Shaping a minibinder against Acetobacterium flavodoxin

The site considered here, on the electron carrier flavodoxin from Acetobacterium, poses a problem of mixed chemistry. Leucine, isoleucine, alanine and phenylalanine side chains lie along its helices and a neighbouring loop, interspersed with lysines and acidic residues. A binder has to cover the nonpolar surface while leaving each charge either in water or beside a suitable partner.

The target sequence, which may be a single domain of the protein, is: MMKTAVIYATKTKHSKKLAEAIGLFLNTTAQDIAKNPALDDVDLLFIVGGIYGGASMPELLSYIKTFEAPMPKYAALVTSCASGSQRQTVVCNILEEKGVKVLDEFVCKGRILFVSATHPNAKDLKAAIDFAQKIVAGV

The starting design, a helical minibinder of 71 residues, is: DPLLDILQGIVDIAARDLYAARREAERQLRILREEGAPSEVDQRAARALIMIILQEVLDMIEEQEAAEGNQ

Folding the sequences together gives this model.
């Protein structure tokens, strides 16, 4: 069985809910990078990140720059951005330089999960779980 | 999409009655456990999605009850 972890870097509660849904699907606890989680013996790492002002959070970049061997073999990116078209490009580049293979990236392209203050966006939550399912099935 | 319809149904109920939405989410979890889904992966996906929406409903109930306690 592939050991999977989920980490998230977000300024909003609703992006956290996205990461938590993926964690529930994967039977693991989604971990906030602000708590400096240890990622020992991870084969597949899901990174849930928001794009703010065209960039990933500096804290996320700093966190992944500290990765040391043994590295996760694979990563999958889950990206939230207002435009629906921006990606975690710098995160991907750092991971690949460290030898982590980035398998694919899911981007929320429509309503941001957190645009509605009252309810989660069910369609985006389901699409994120479908993405996680596809990634796990392909490894 | 039957699963998306279920999820949206819970969200729609929550807009007018949080306690009814909690009950519906819990009912859907019982149905899923008792009747299952076409595959274990589908069942895990459905459970995760209903659970996260239920958690959101419970958070909203807690917020509402805290506000009522301030009268």
């Amino acid at each position: 069985m592939m050991k999977t972890a989920v980490i998230y870097a977000t300024k909003t509660k609703h992006s956290k809910k996205l990461a938590e849904a993926i964690g529930l699907f994967l039977n693991t606890t989604a971990q906030d990078i602000a708590k400096n989680p240890a990622l020992d013996d991870v084969d597949l790492l899901f990174i849930v990140g928001g794009i703010y002002g065209g960039a990933s959070m500096p804290e996320l970049l700093s966190y992944i720059k500290t990765f040391e061997a043994p590295m996760p073999k694979y990563a999958a990116l889950v990206t939230s951005c207002a435009s629906g078209s921006q990606r975690q490009t710098v995160v991907c580049n750092i991971l690949e330089e460290k030898g982590v293979k980035v398998l694919d990236e899911f981007v929320c392209k429509g309503r941001i999960l957190f645009v509605s203050a009252t309810h989660p966006n069910a369609k985006d939550l389901k699409a994120a779980i479908d993405f996680a399912q596809k990634i796990v099935a392909g490894v | 999409d039957p699963l998306l319809d279920i999820l949206q149904g819970i969200v729609d109920i929550a807009a007018r009655d949080l306690y009814a939405a909690r009950r519906e989410a819990e009912r859907q979890l019982r149905i899923l456990r008792e009747e299952g889904a076409p595959s274990e992966v589908d069942q895990r996906a459905a459970r995760a999605l209903i659970m996260i929406i239920l958690q959101e409903v419970l958070d909203m109930i807690e917020e509402q009850e805290a506000a009522e306690g301030n009268q």

All structures here are predicted, and every binding outcome is inferred from them, with nothing measured.

At the start, the binder's third helix supplies most of the interface. Its V41, R44, A45 and A48 gather around target F25, while its L49 lies against target L125, K126 and I129. Binder M51 and I52 meet target L24, and binder E56 and D59 form salt bridges with target K17. Near the binder's N terminus, D1, L3 and L4 contact target K126. Each mutant is made from the best design so far, called the incumbent, and is compared with it.

1. Incorporating L3->K + I52->V is predicted to reduce affinity sharply. In the incumbent, binder L3 on the first helix rests against target K126, and binder I52 on the third covers target E20, A21, L24 and L125. The mutant cannot be placed reliably on the target, so its contacts are unknown. A lysine might repel target K126, and valine offers less nonpolar surface than isoleucine, but the effects cannot be separated. The starting design stays.

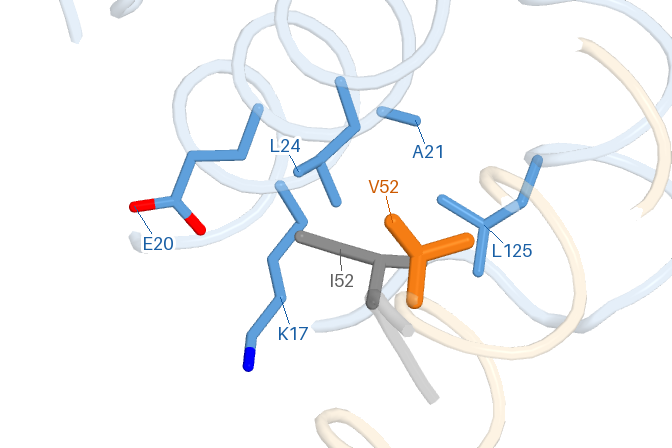
Binder I52->V is shown with target K17, E20, A21, L24 and L125, with the old side chain gray, the new one orange and target residues blue. Dashes in these pictures mark polar contacts in a single prediction; the text goes by what most predictions agree on, which may be fewer bonds.

2. With E26->Y + G69->E, predicted binding improves. Binder position 26 lies in the second helix and position 69 near the end of the third, and neither holds a persistent contact with the target before or after. The contacts therefore do not explain the gain. Glutamate generally suits a helix better than glycine, so an effect on the binder's own fold is possible, though neither substitution can be credited alone. Both are carried forward.

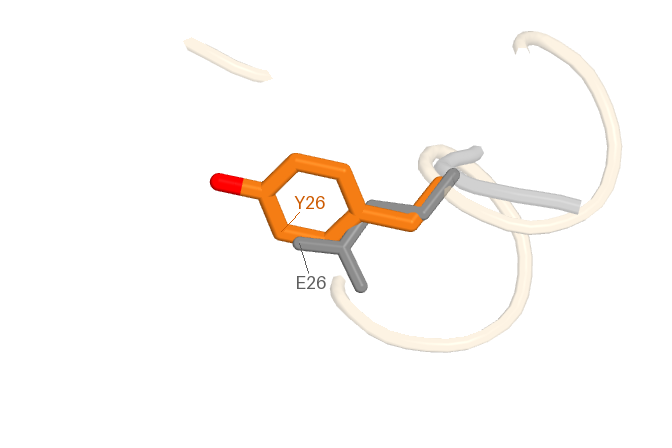
Binder E26->Y is shown with no target residue near enough to be drawn.

3. The A15->V mutant has a predicted affinity similar to the incumbent's. The alanine, in the binder's first helix, has no lasting contact with the target, and valine only grazes target F114 in the loop. Such a glancing touch probably buries too little surface to matter, and the substitution is not kept.

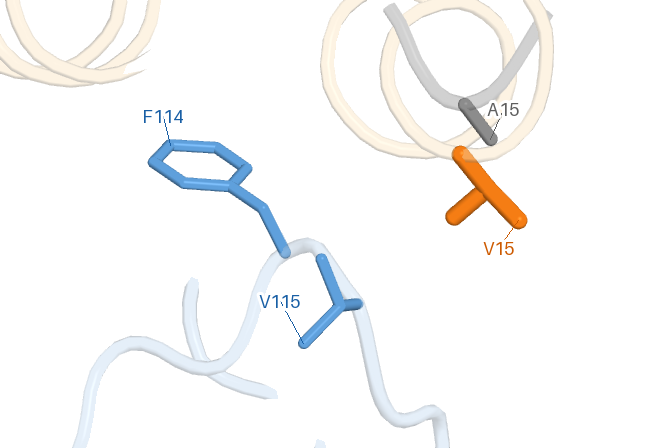
Binder A15->V is shown beside target F114 and V115.

4. Introduce L3->W and what you get is a decline in modelled binding. Leucine at this first-helix position lies against target K126, whose long hydrocarbon stem can serve as a nonpolar surface. Tryptophan finds no stable partner, and the distant salt bridge between binder E56 and target K17 also disappears. The bulky ring may fit this edge poorly and shift the way the binder sits. Leucine stays.

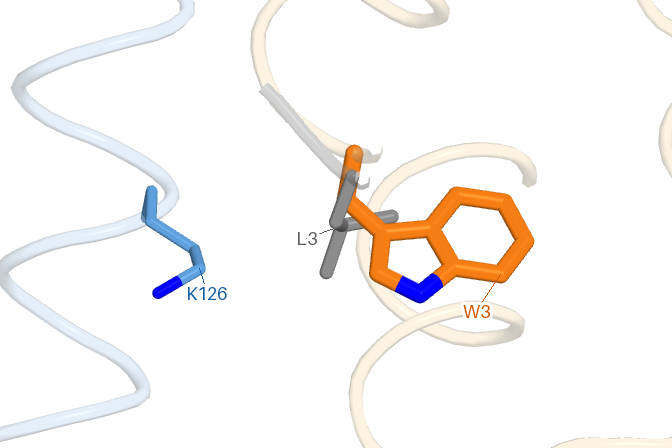
Binder L3->W is shown beside target K126.

5. When A45->I is introduced into the incumbent, predicted binding to the target declines steeply. The alanine, in the binder's third helix, sits against target F25. Isoleucine keeps that contact and reaches target I129, and binder L7 now meets target A122, but binder V41 loses its hold on target F25. A likely reading is that the branched side chain is too large for a closely fitted spot and props the helices apart. Added contacts need not mean a better fit, and the mutant is set aside.

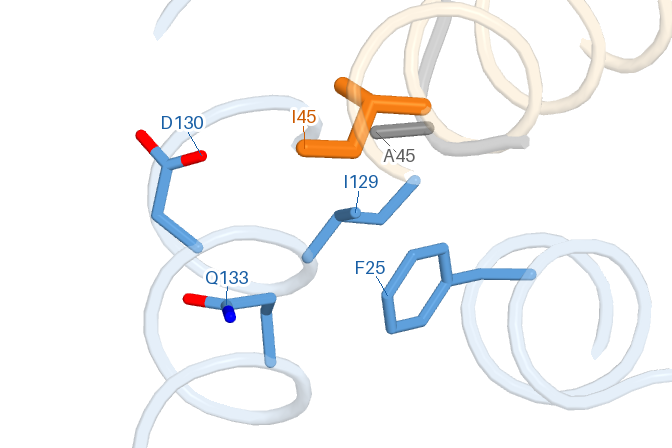
Binder A45->I is shown among target F25, I129, D130 and Q133.

6. Incorporating I52->Y is expected to boost affinity. From the middle of the binder's third helix, isoleucine touches target E20, A21, L24 and L125. Tyrosine retains target A21 and L125 but exchanges the others for K17 and L18. Elsewhere, binder Q8 settles against target A122, binder A48 meets target A21, and binder E56 gains a hydrogen bond to target H14. The longer, flat side chain seems to reach a recess between the target's helices that isoleucine misses. This mutant becomes the incumbent.

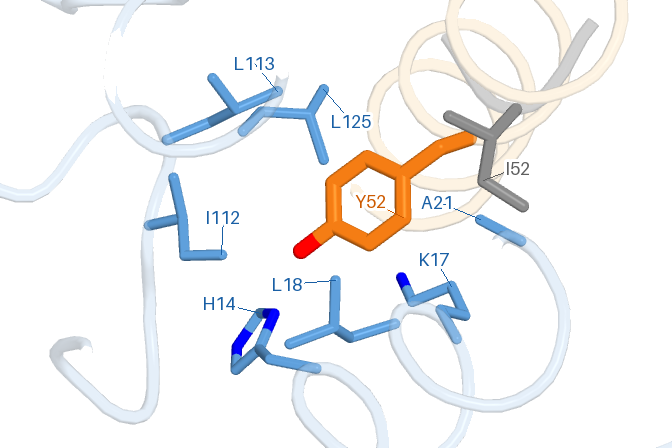
Binder I52->Y is shown with target H14, K17, L18, A21, I112, L113 and L125.

7. With Q55->W, computed binding improves. One helical turn beyond binder Y52, the glutamine only brushes target K17 and E20. Tryptophan lies across target K17, E20, A21 and L24, including surface once covered by binder I52. Its broad ring plausibly shields both the nonpolar residues and the stems of the charged ones, whose tips can stay in water. Binder E56 also draws against target H14, while binder V11 parts from target P120. The tryptophan is carried forward.

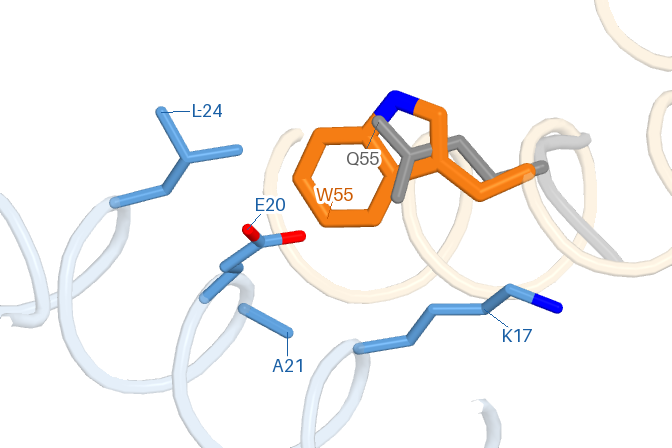
Binder Q55->W is shown with target K17, E20, A21 and L24.

8. The L49->G mutant has a higher predicted affinity than the incumbent. This third-helix leucine presses against target L125, K126 and I129, whereas glycine only skims L125 and I129. Losing nonpolar contact and putting glycine in a helix are both usually costly. Here, however, binder Q8 gains a hydrogen bond to the backbone of target P120, and binder L3 regains its starting contact with target K126. Removing bulk may let the first helix settle closer, even though binder D1 now approaches the like charge of target D130. The glycine is kept.

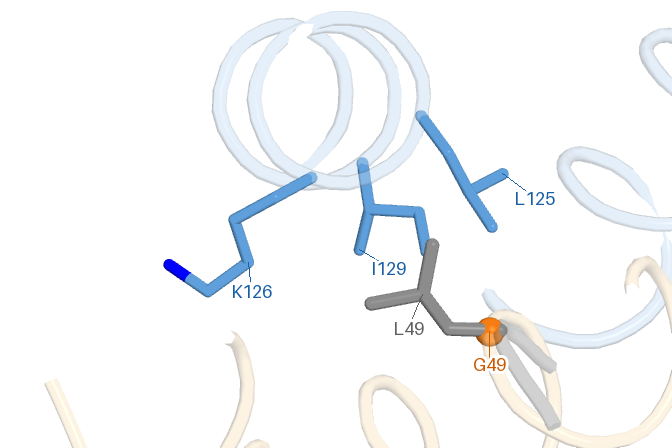
Binder L49->G is shown opposite target L125, K126 and I129.

9. Introduce Y52->L and the prediction is a decline in binding. In the incumbent, binder Y52 touches target K17, L18, A21 and L125, and also I112 and L113 in the target's loop. Leucine preserves the helical contacts but falls short of the loop. The hydrogen bond from binder Q8 to target P120 goes too, as does the contact of binder L4 with target K126. This suggests that reach matters here in addition to hydrophobicity. Tyrosine stays.

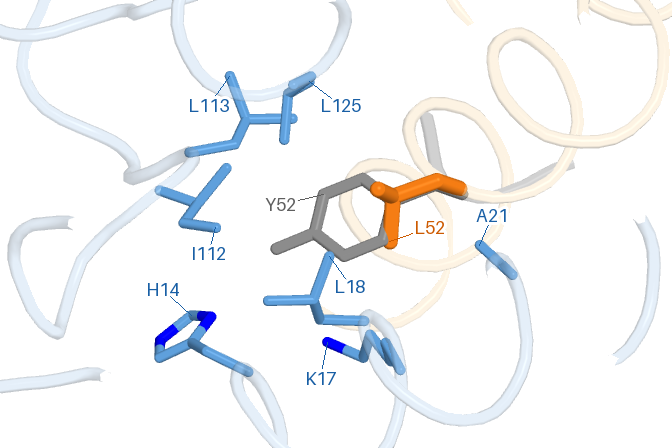
Binder Y52->L is shown with target H14, K17, L18, A21, I112, L113 and L125.

10. When R44->F + W55->D is introduced into the incumbent, modelled binding declines sharply. Both positions are in the binder's third helix. Phenylalanine still touches target F25 but cannot make arginine's hydrogen bond to that residue's backbone. Aspartate keeps contact with target K17, including a backbone hydrogen bond, yet uncovers target A21 and L24 and brings a negative charge near target E20. A new hydrogen bond from binder R47 to the backbone of target L24 evidently does not compensate. Either substitution could contribute to the loss, and neither is kept.

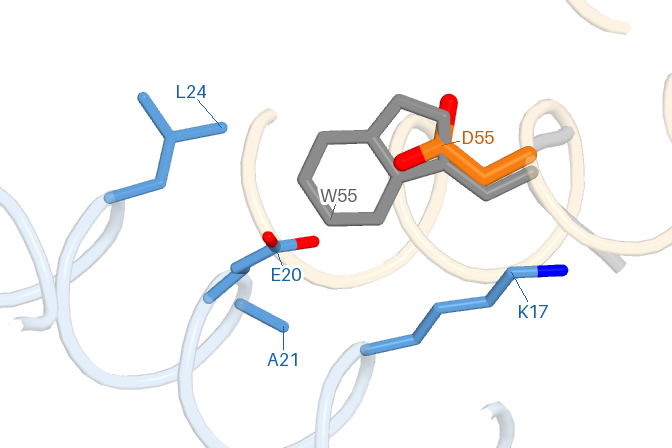
Binder W55->D is shown with target K17, E20, A21 and L24.

11. Incorporating Y52->W + E56->V is predicted to reduce affinity greatly. Tryptophan makes a hydrogen bond to the backbone of target K17 and reaches target P120, but loses tyrosine's contacts with target L18 and I112. A turn further along the helix, valine still touches target K17 but gives up glutamate's salt bridge to it and the hydrogen bond to target H14. Binder Q8 also loses its bonds to the backbone of target P120 and A122. A poorly fitting ring, the missing carboxylate or both may be responsible. The incumbent stands.

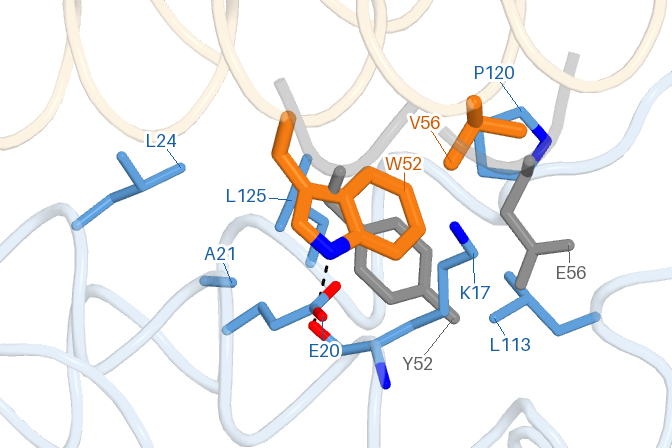
Binder Y52->W + E56->V is shown with target K17, E20, A21, L24, L113, P120 and L125.

12. With Y52->I, predicted binding weakens severely. The restored isoleucine returns to target E20, A21, L24 and L125, giving up target K17, L18, I112 and L113. Binder Q8 loses its hydrogen bonds to the target backbone, and binder V11 leaves target L113. Leucine, which still reaches target K17 and L18, costs less, so the direction in which the side chain extends appears to matter even between isomers. Tyrosine is retained.

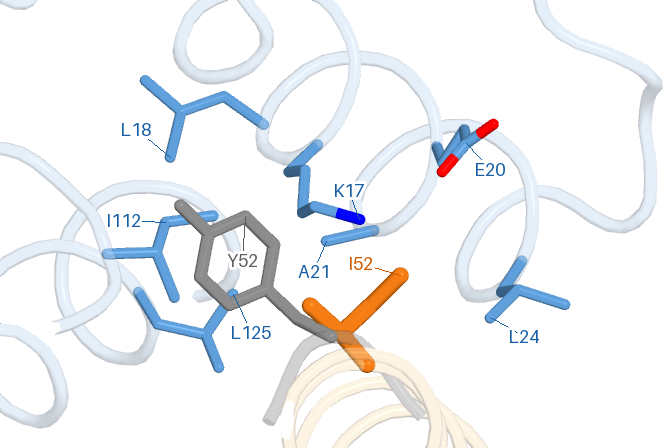
Binder Y52->I is shown with target K17, L18, E20, A21, L24, I112 and L125.

13. For the L3->V mutant, computed affinity is about the same as the incumbent's. Valine rests against target K126 as leucine does, and binder Q8 and V11 pick up contacts with target N121. Taken with the tryptophan result, this suggests that the edge position accepts aliphatic side chains of modest size. With no clear gain, leucine stays.

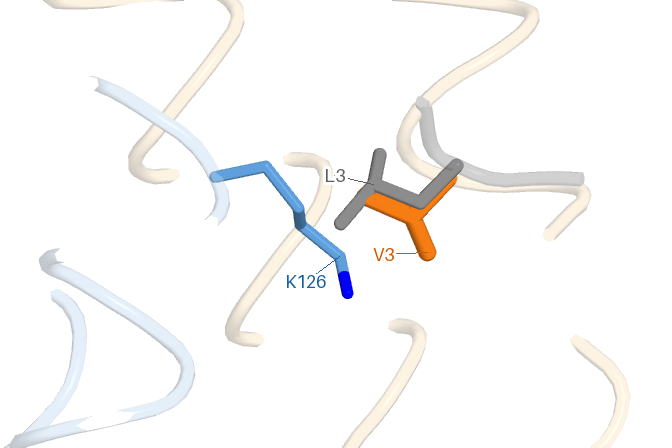
Binder L3->V is shown beside target K126.

14. Introduce D59->P and what you get is a large decline in predicted binding. The aspartate forms a salt bridge with target K17, while proline makes no sustained contact. Proline also lacks the backbone NH that a helix needs and may bend the binder's third helix. That would fit the wider changes: binder V11, A14 and A48 separate from target L113, F114 and A21, respectively, and binder I61 meets target V115. Lost charge and backbone distortion cannot be told apart here. The mutant is dropped.

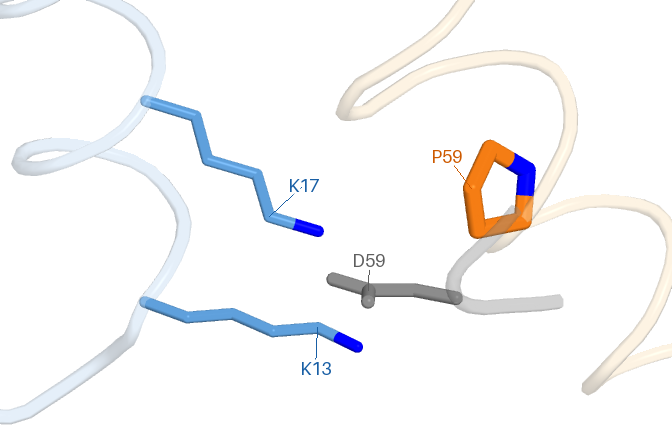
Binder D59->P is shown near target K13 and K17.

15. When A48->L is introduced into the incumbent, binding is predicted to decline. This third-helix alanine fits against target A21 and F25, and leucine extends to target I22 and I129 as well. Other contacts appear, including a salt bridge from binder E56 to target R111, but binder Y52 loses target A21 and binder A14 loses target F114. As at binder position 45, extra bulk seems to displace neighbours that already fit. Alanine stays.

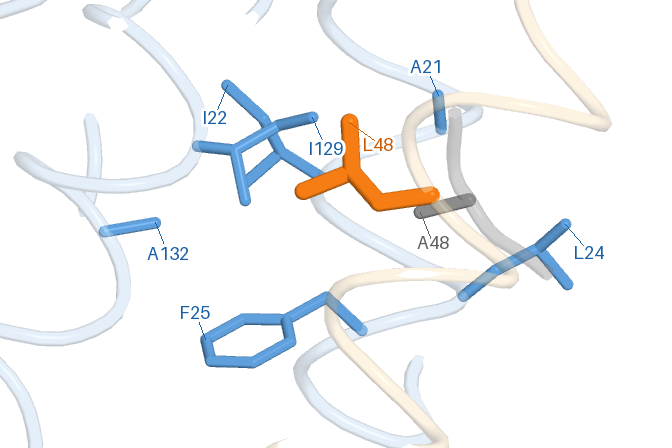
Binder A48->L is shown among target A21, I22, L24, F25, I129 and A132.

16. Incorporating A45->S is expected to leave affinity essentially unaltered. Serine sits against target F25 just as alanine does, and binder A48 gains a contact with target I129. Since a small polar residue is tolerated where isoleucine is not, size appears to be the main constraint at this position. The incumbent is kept.

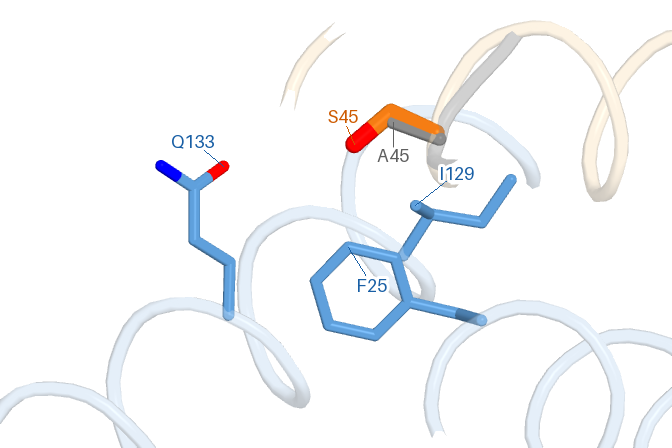
Binder A45->S is shown with target F25, I129 and Q133.

The best design overall is mutant 8, which carries E26->Y + L49->G + I52->Y + Q55->W + G69->E. It is predicted to bind far better than the starting design, and its interface is modelled with confidence.

Its sequence is: DPLLDILQGIVDIAARDLYAARREAYRQLRILREEGAPSEVDQRAARAGIMYILWEVLDMIEEQEAAEENQ

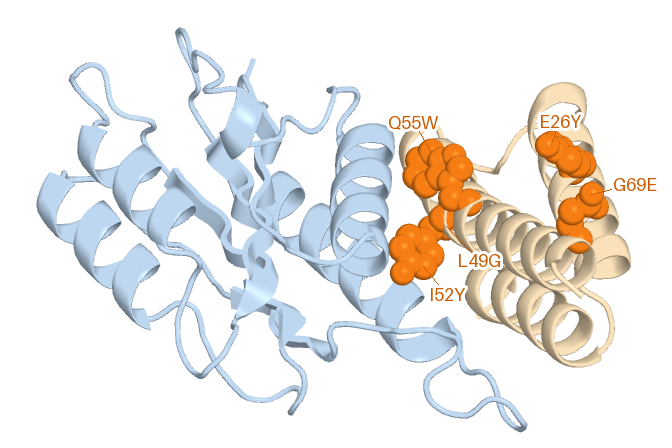
The whole final complex is shown with the target pale blue, the binder pale orange and the side chains that differ from the start as orange spheres.

The predictions favor a third helix with aromatic side chains at binder positions 52 and 55. Tyrosine is the best residue tried at 52, where it spans from target K17, L18 and A21 to I112, L113 and L125, and shorter aliphatic residues do worse. Tryptophan at binder position 55 covers the adjoining target helix from K17 to L24. Nearby, the favored design pairs binder E56 and D59 with target K17 and bonds E56 to target H14, while further back binder R44 bonds to the backbone of target F25. The separate value of these polar contacts is less certain, because each residue is replaced only in a double mutant or by proline.

Where the binder faces target F25, L125 and I129, the predictions favor small residues: alanine or serine at binder position 45, alanine at 48 and glycine at 49. The first helix completes the interface, with leucine or valine at binder position 3 against target K126, binder Q8 bonded to the backbone of target P120 and A122, and binder V11 and A14 against target F114. The changes to avoid are added bulk at binder positions 3, 45 and 48, proline in the binding stretch of the third helix and, more tentatively, a negative charge beside target E20.